Side-chain choices in a minibinder against a Weissella protein

A loop tryptophan, with a lysine beside it and an isoleucine-rich stretch just beyond, marks the site on our target, a Weissella protein of the polyketide cyclase / dehydrase and lipid transport family. All structures and binding effects here are computed rather than measured, and may be mistaken.

Target sequence: MGPELFTNKIEISASEVTISEVLLNLKNILMWDREITDMRELDEKRFMVLRNRKSLNTREFISVMQINNQINYVSTRGKVEYVVIWTMDKIDYGRTRLTQTLHLKKKNKWVPISQIIRPIVQAAFVKNLRALKQFCEMEHVGQ

Starting binder, 90 residues: SDDDEDDEELEQEAEEYLKKLAEKNKDLGKKPFNVSKDDVKEIKKLLVALYKAIKNGDDDEEEYYDALQAYIKKYGKDSFMQLVAYVYSQ

The two are predicted to dock like this:
């Protein structure tokens, strides 16, 4: 796993279980990542994701795994390969602090310029994080 | 042209970010690079172009990256950060 590019945090008025269920079902990304135009299941835990032309990764494969108290999204086959680590801290009943930490994969050719691309990638992920919050709070499923 | 206002804003954004990045890494820019004034100008243009291409999702970002790598090979090794810090200290 390569260098950390950024960390974002957001408070969500939903339980850890609700947020985990949203994150573990990769099809939900269509509801909170506005750049995605299509997704196709490749196998049980991996999806091909197509994005609009303004995205750096117009095509990528995203997989999900849960390791103890964290959920990992792994992106491969795009211009910038990365891992997003999701961790949650309960604030109180029905309120969770979600932490999104992005690491570039070490062998990606873009690693030498990571600090140049950081503000662009981070801004896109902040927008997605805000949309994820809205999705989790609007659905409110199994709070 | 009349449609260039967003491009000018993006250029300003890129310049501001690159200057901040260079200031954050100013110790790297103190190392001798011995880069000609003409090459400093071109490297700055390529850095801004790279930022803009990445932000816009243009397909030509690799062209700008490869050109910058050629300058790194010509003048030094390994670090876009050294290149950024140097050219913005001039």

The binder's first helix meets target Gln115 and Pro119, and its second lies against target Leu56, Ile113, Ile117 and Ile120. The third reaches target Lys79, Lys109, Trp110 and Ile113, while the fourth touches target Ile113, Gln115 and Ile116. Each mutant is made from, and compared with, the template, meaning the best design so far.

1. Does changing lysine 55 to arginine leave the target bound more firmly than the template does? Result: No, about as firmly, by prediction. Either side chain at this second-helix position rests on target Ile120 and carries a positive charge. Binder Asp59 gains a salt bridge to target Lys79 without evident benefit, and the template stays.

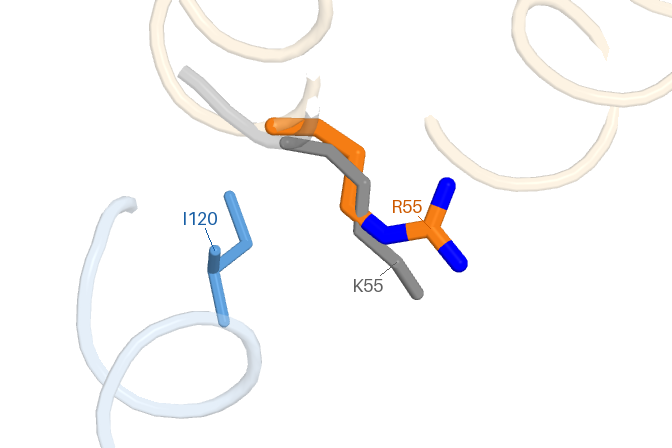
Lysine 55 to arginine beside target Ile120, with the old side chain gray, the new one orange and target residues blue. Each close-up shows one of several predicted models, with close polar atoms joined by dashes; only those that persist from model to model count as bonds in the text.

2. Would asparagine 56 to glutamine tighten or loosen the grip? Result: Likely neither, in the model. This second-helix amide grazes target Arg53 and Lys54, and the longer one also brushes target Ser55. Binder Gly57 and Asp59 pick up polar contacts with target Lys79, but the mutation is not kept.

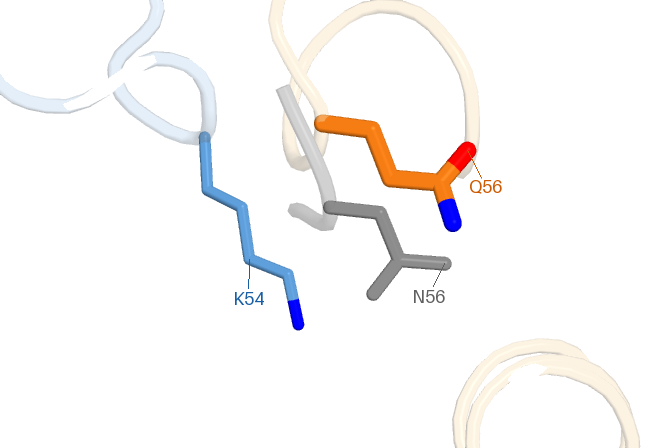
Asparagine 56 to glutamine, near target Lys54.

3. Can you tell me whether the leucine 21 to phenylalanine mutant binds more tightly or more loosely? Result: More loosely, the prediction says. Leucine, on the first helix, lies against target Gln115, whereas the mutant has no reliable placement on the target. A broad, rigid ring may fit poorly here, and leucine stays.

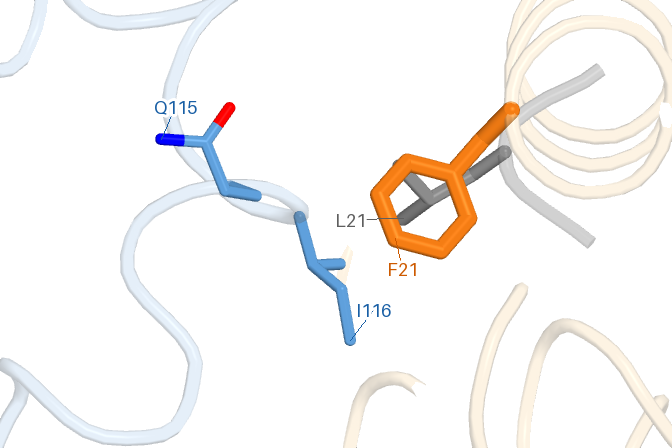
Leucine 21 to phenylalanine, with target Gln115 and Ile116.

4. Does lysine 55 to leucine leave affinity intact? Result: No, predicted affinity drops. Leucine might seem a natural partner for target Ile120, which lysine touches, yet no convincing complex emerges. Since arginine is tolerated, length or positive charge may matter. We keep lysine.

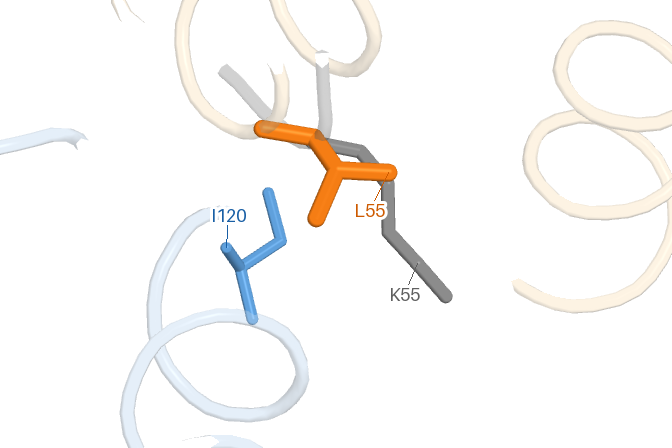
Lysine 55 to leucine, next to target Ile120.

5. If leucine 21 to histidine were adopted, would it be worth keeping? Result: No, modelled binding declines. Leucine's contact with target Gln115 gives way to an uncertain binding position. A polar ring fails as the nonpolar one does, which suggests a problem of shape.

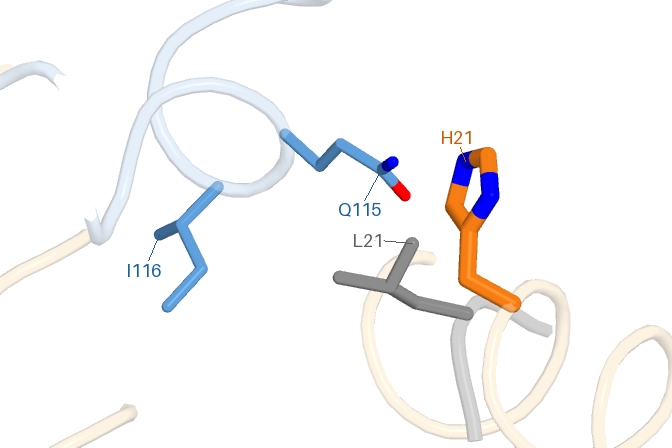
Leucine 21 to histidine, overlaid on the earlier design's pose with target Gln115 and Ile116.

6. I'm curious: does asparagine 56 to histidine hold the target more firmly? Result: No, the computed hold is much the same. Histidine skims target Arg53 and Lys54, as asparagine does, along with target Ser55, and binder Asp59 again pairs with target Lys79. This side chain seems peripheral, and the template is unchanged.

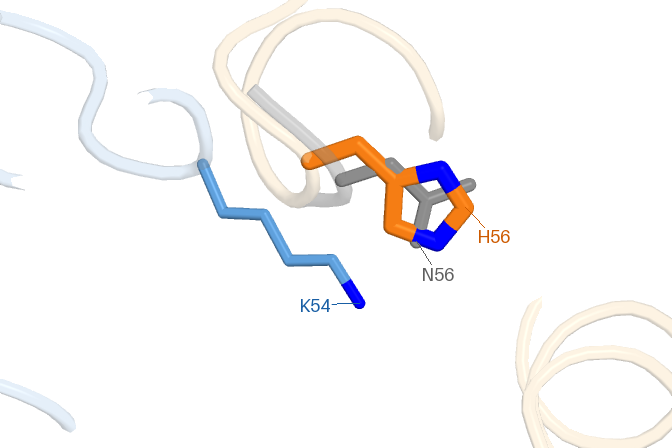
Asparagine 56 to histidine, beside target Lys54.

7. Would leucine 21 to arginine tighten or loosen the grip? Result: Loosen it, by prediction. Arginine could in principle hydrogen-bond to target Gln115, leucine's packing partner, but the model cannot place this mutant with assurance. A compact nonpolar side chain appears preferable, so leucine remains.

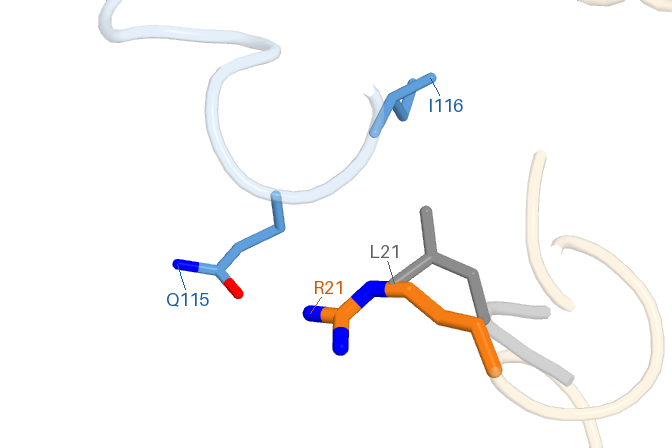
Leucine 21 to arginine, near target Gln115 and Ile116.

8. Does the isoleucine 54 to arginine mutant bind more tightly or more loosely than the template? Result: More tightly, as modelled. Isoleucine, on the second helix, touches target Leu56, Ile117 and Ile120. Arginine still lies along those isoleucines and adds hydrogen bonds to the backbone of target Lys54 and Ser55. Binder Leu18, Leu47 and Leu50 also settle against target Ile116. These gains plausibly outweigh the nearby positive charge of target Lys79. This mutant becomes the template.

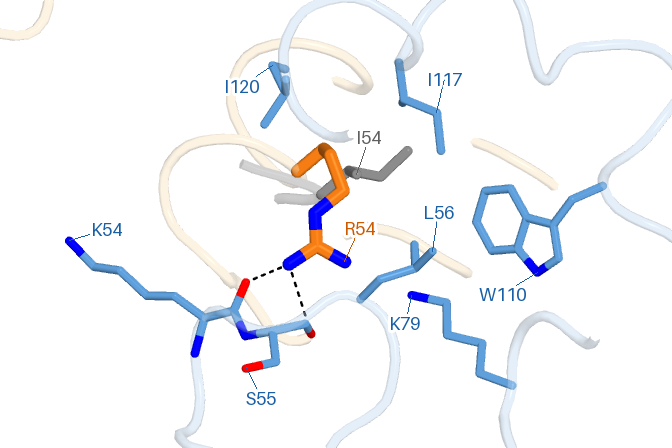
Isoleucine 54 to arginine, among target Lys54, Ser55, Leu56, Lys79, Ile117 and Ile120.

9. Is affinity left intact by lysine 55 to glutamine? Result: No, predicted affinity falls steeply. Lysine leans on target Ile120, while the glutamine mutant finds no dependable arrangement. Both neutral replacements lose ground, pointing to charge, though the contacts do not show why. Lysine is retained.

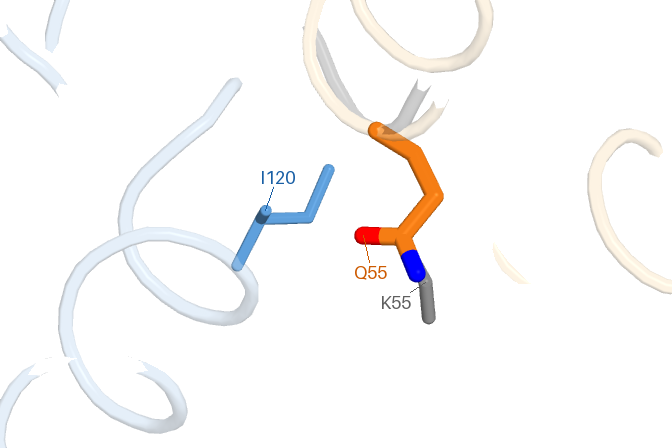
Lysine 55 to glutamine, with target Ile120.

10. Would aspartate 38 to serine, together with arginine 54 to isoleucine, be worth keeping? Result: No, computed binding declines. Position 38, on the second helix, makes no lasting target contact either way. Restoring isoleucine removes the bonds to the backbone of target Lys54 and Ser55, and the binder's leucines leave target Ile116, though binder Tyr51 reaches it. The reversal is the likely cause, given mutant 8.

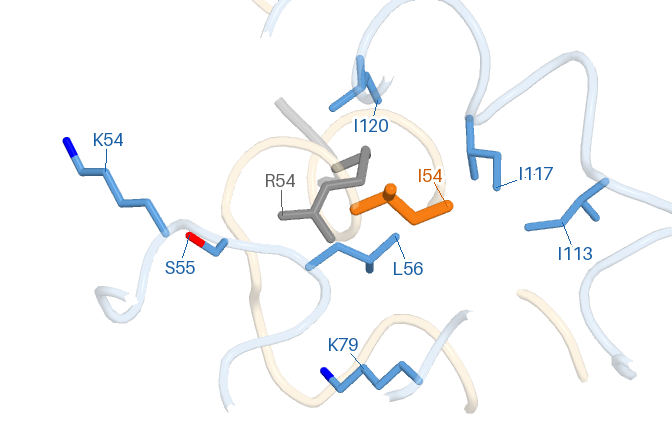
Arginine 54 to isoleucine, among target Lys54, Ser55, Leu56, Ile117 and Ile120.

11. What do you think: do glutamine 69 to leucine and phenylalanine 80 to methionine leave the target bound more firmly? Result: Yes, more firmly, in the prediction. On the third helix, leucine presses against target Lys109, which glutamine hardly reaches, perhaps exploiting the lysine's hydrocarbon stem. On the fourth, flexible methionine keeps phenylalanine's contacts with target Pro112 and Ile116, but not Ile113. Binder Leu18 and Leu21 lose their target contacts. Neither mutation can be credited alone, and both enter the template.

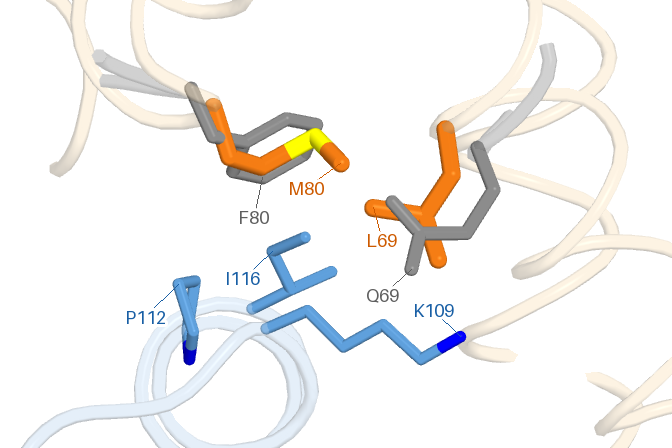
Glutamine 69 to leucine and phenylalanine 80 to methionine, with the old binder overlaid on the new pose by target Lys109, Pro112 and Ile116.

12. Would leucine 50 to arginine tighten or loosen the hold on the target? Result: Loosen it greatly, the model says. This second-helix leucine nestles against target Ile113 and Ile116, and with arginine the bound position becomes unclear. Burying a charge among hydrocarbons is probably too costly. The template stands.

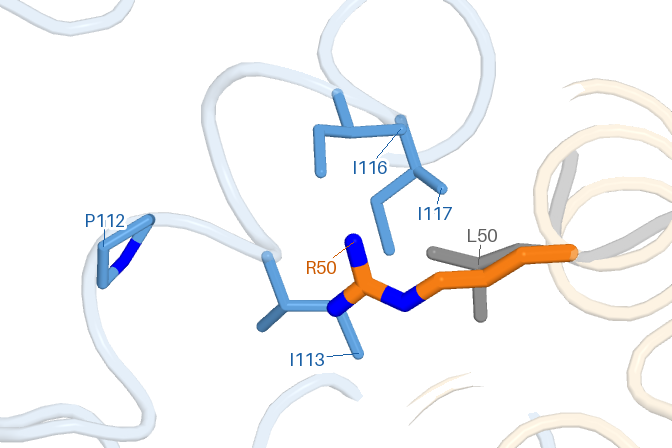
Leucine 50 to arginine, overlaid on the earlier design's pose with target Pro112, Ile113, Ile116 and Ile117.

13. Would you say the tyrosine 65 to phenylalanine mutant binds more tightly or more loosely? Result: More loosely, by prediction. This third-helix tyrosine touches target Trp110 and Ile113 and hydrogen-bonds to the backbone of target Lys109 and Ile113. Phenylalanine contacts the same residues without those bonds, so its ring may cover backbone groups while offering them no partner. We do not adopt it.

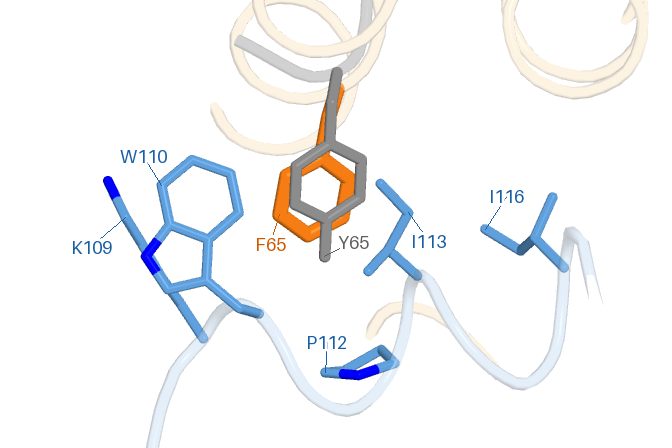
Tyrosine 65 to phenylalanine, beside target Lys109, Trp110 and Ile113.

14. Does tyrosine 17 to phenylalanine leave affinity intact? Result: No, expected affinity drops sharply. Tyrosine, on the first helix, hydrogen-bonds to the backbone of target Gln115 and rests on target Ile116 and Pro119. With phenylalanine the binder shifts, the ring meets target Ala123 instead, and binder Leu47 and Leu50 leave target Ile116. The hydroxyl seems to hold the interface in register, and tyrosine stays.

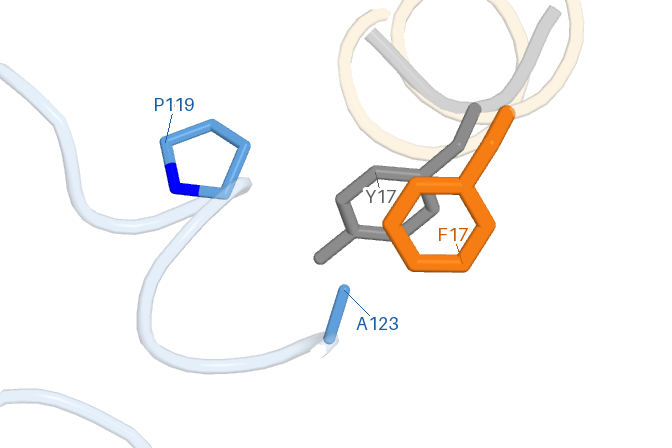
Tyrosine 17 to phenylalanine, with the old binder overlaid on the new pose by target Pro119 and Ala123.

15. If we change tyrosine 65 to alanine, is it worth keeping? Result: Yes, predicted binding improves. Alanine gives up the backbone bonds and touches only target Trp110. Despite some losses elsewhere, binder Leu18, Leu21 and Leu50 gain contacts with target Ile116, Gln115 and Ile117, respectively. Perhaps a ring here carries a crowding cost that tyrosine's bonds partly repay, phenylalanine bears in full, and alanine avoids. This is the new template.

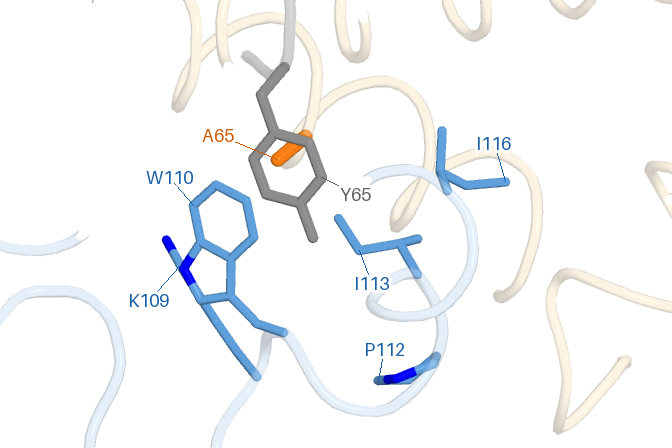
Tyrosine 65 to alanine, beside target Lys109, Trp110 and Ile113.

16. Is the target bound more firmly after changing isoleucine 72 to valine? Result: No, about as firmly, as computed. This third-helix isoleucine only brushes target Pro112 and Ile113, and the shorter valine makes no persistent contact. Gains and losses in packing elsewhere seem to cancel, so isoleucine remains.

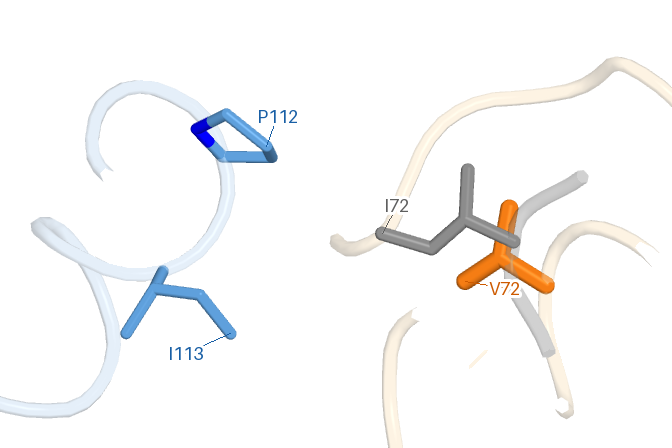
Isoleucine 72 to valine, near target Pro112 and Ile113.

17. Would tyrosine 17 to threonine tighten or loosen the grip? Result: Loosen it severely, by prediction. No trustworthy complex emerges. Threonine has a hydroxyl, but is presumably too short to reach the backbone of target Gln115 or cover target Ile116 and Pro119 as tyrosine does. The mutation is dropped.

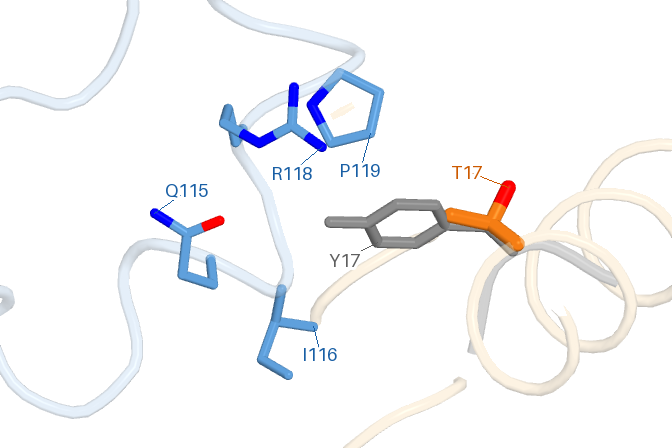
Tyrosine 17 to threonine, overlaid on the earlier design's pose with target Gln115, Ile116 and Pro119.

18. Can you tell me whether leucine 21 to tyrosine makes binding tighter or looser? Result: Much looser, in the model. Leucine sits against target Gln115, while the tyrosine mutant cannot be placed with any certainty. As with phenylalanine and histidine, a ring seems ill suited here, and we keep leucine.

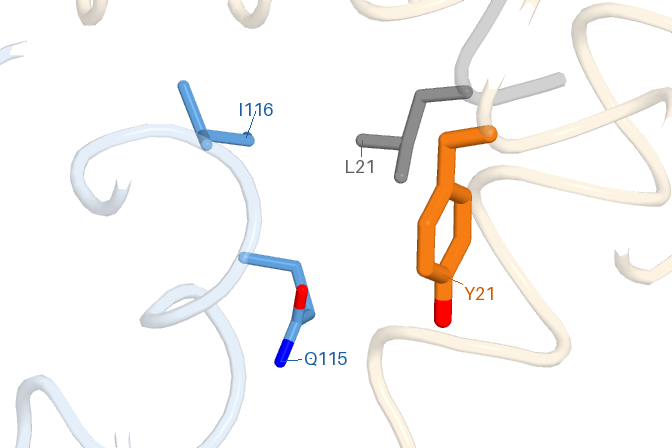
Leucine 21 to tyrosine, with target Gln115 and Ile116.

19. Does tyrosine 17 to phenylalanine, combined with arginine 54 to histidine, leave affinity intact? Result: No, predicted affinity falls a long way. Phenylalanine still covers target Ile116 and Pro119, and histidine still meets target Ile117 and Ile120, though not Leu56. The hydrogen bonds to the backbone of target Gln115, Lys54 and Ser55 vanish, suggesting that packing cannot replace them. The phenylalanine mutation is damaging alone in mutant 14, so histidine's share is unknown. Neither is kept.

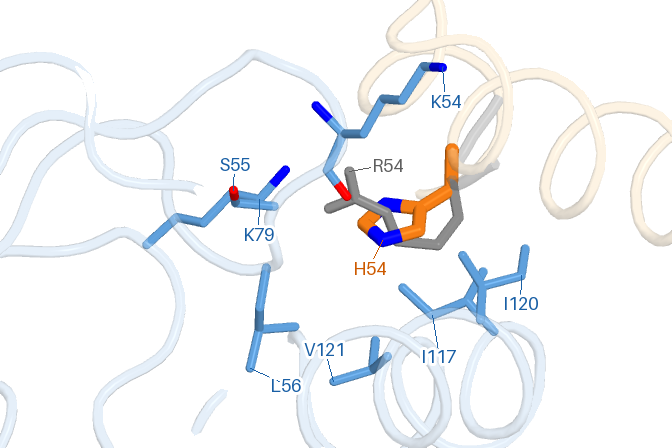
Arginine 54 to histidine, among target Lys54, Ser55, Leu56, Ile117 and Ile120.

The best design overall is mutant 15, which carries isoleucine 54 to arginine, tyrosine 65 to alanine, glutamine 69 to leucine and phenylalanine 80 to methionine. It is predicted to bind far better than the starting binder, with a confidently modelled interface.

Final sequence: SDDDEDDEELEQEAEEYLKKLAEKNKDLGKKPFNVSKDDVKEIKKLLVALYKARKNGDDDEEEYADALLAYIKKYGKDSMMQLVAYVYSQ

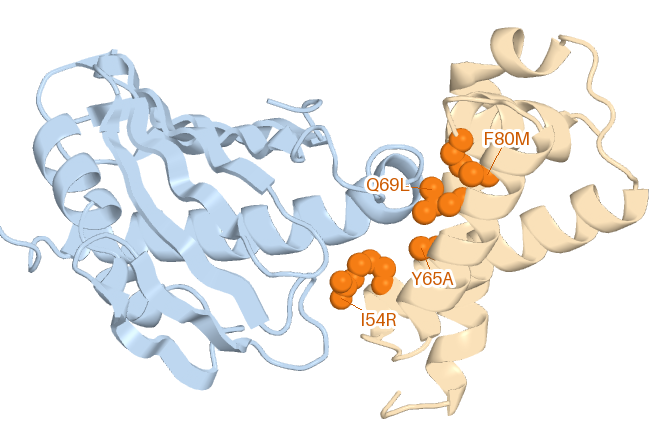
The whole final complex, with the target pale blue, the binder pale orange and side chains that differ from the start as orange spheres.

So what does this target want from a binder? The predictions favor nonpolar packing flanked by hydrogen bonds to the target's backbone. Binder Leu18, Leu47, Leu50 and Met80 gather around target Ile116, and binder Tyr51 covers target Ile120. On one flank, binder Tyr17 supplies a ring and a hydroxyl that reaches the backbone of target Gln115. On the other, binder Arg54 lays its stem along target Ile117 and Ile120 and bonds to the backbone of target Lys54 and Ser55.

Elsewhere on the binder, the predictions favor leucine at 21, a long positive side chain at 55, little bulk at 65, and Leu69 with Met80, tested only as a pair. Binder Glu61 forms a salt bridge with target Lys79, as binder Glu62 and Asp66 do with target Lys109, though no mutant probes these acids. Binder positions 56 and 72 tolerate the changes tried without gaining from them. What the predictions warn against is removing Tyr17's hydroxyl or shortening its reach, putting a ring or arginine at 21, burying a charge at 50, neutralizing 55, and leaving a ring without its hydroxyl at 65.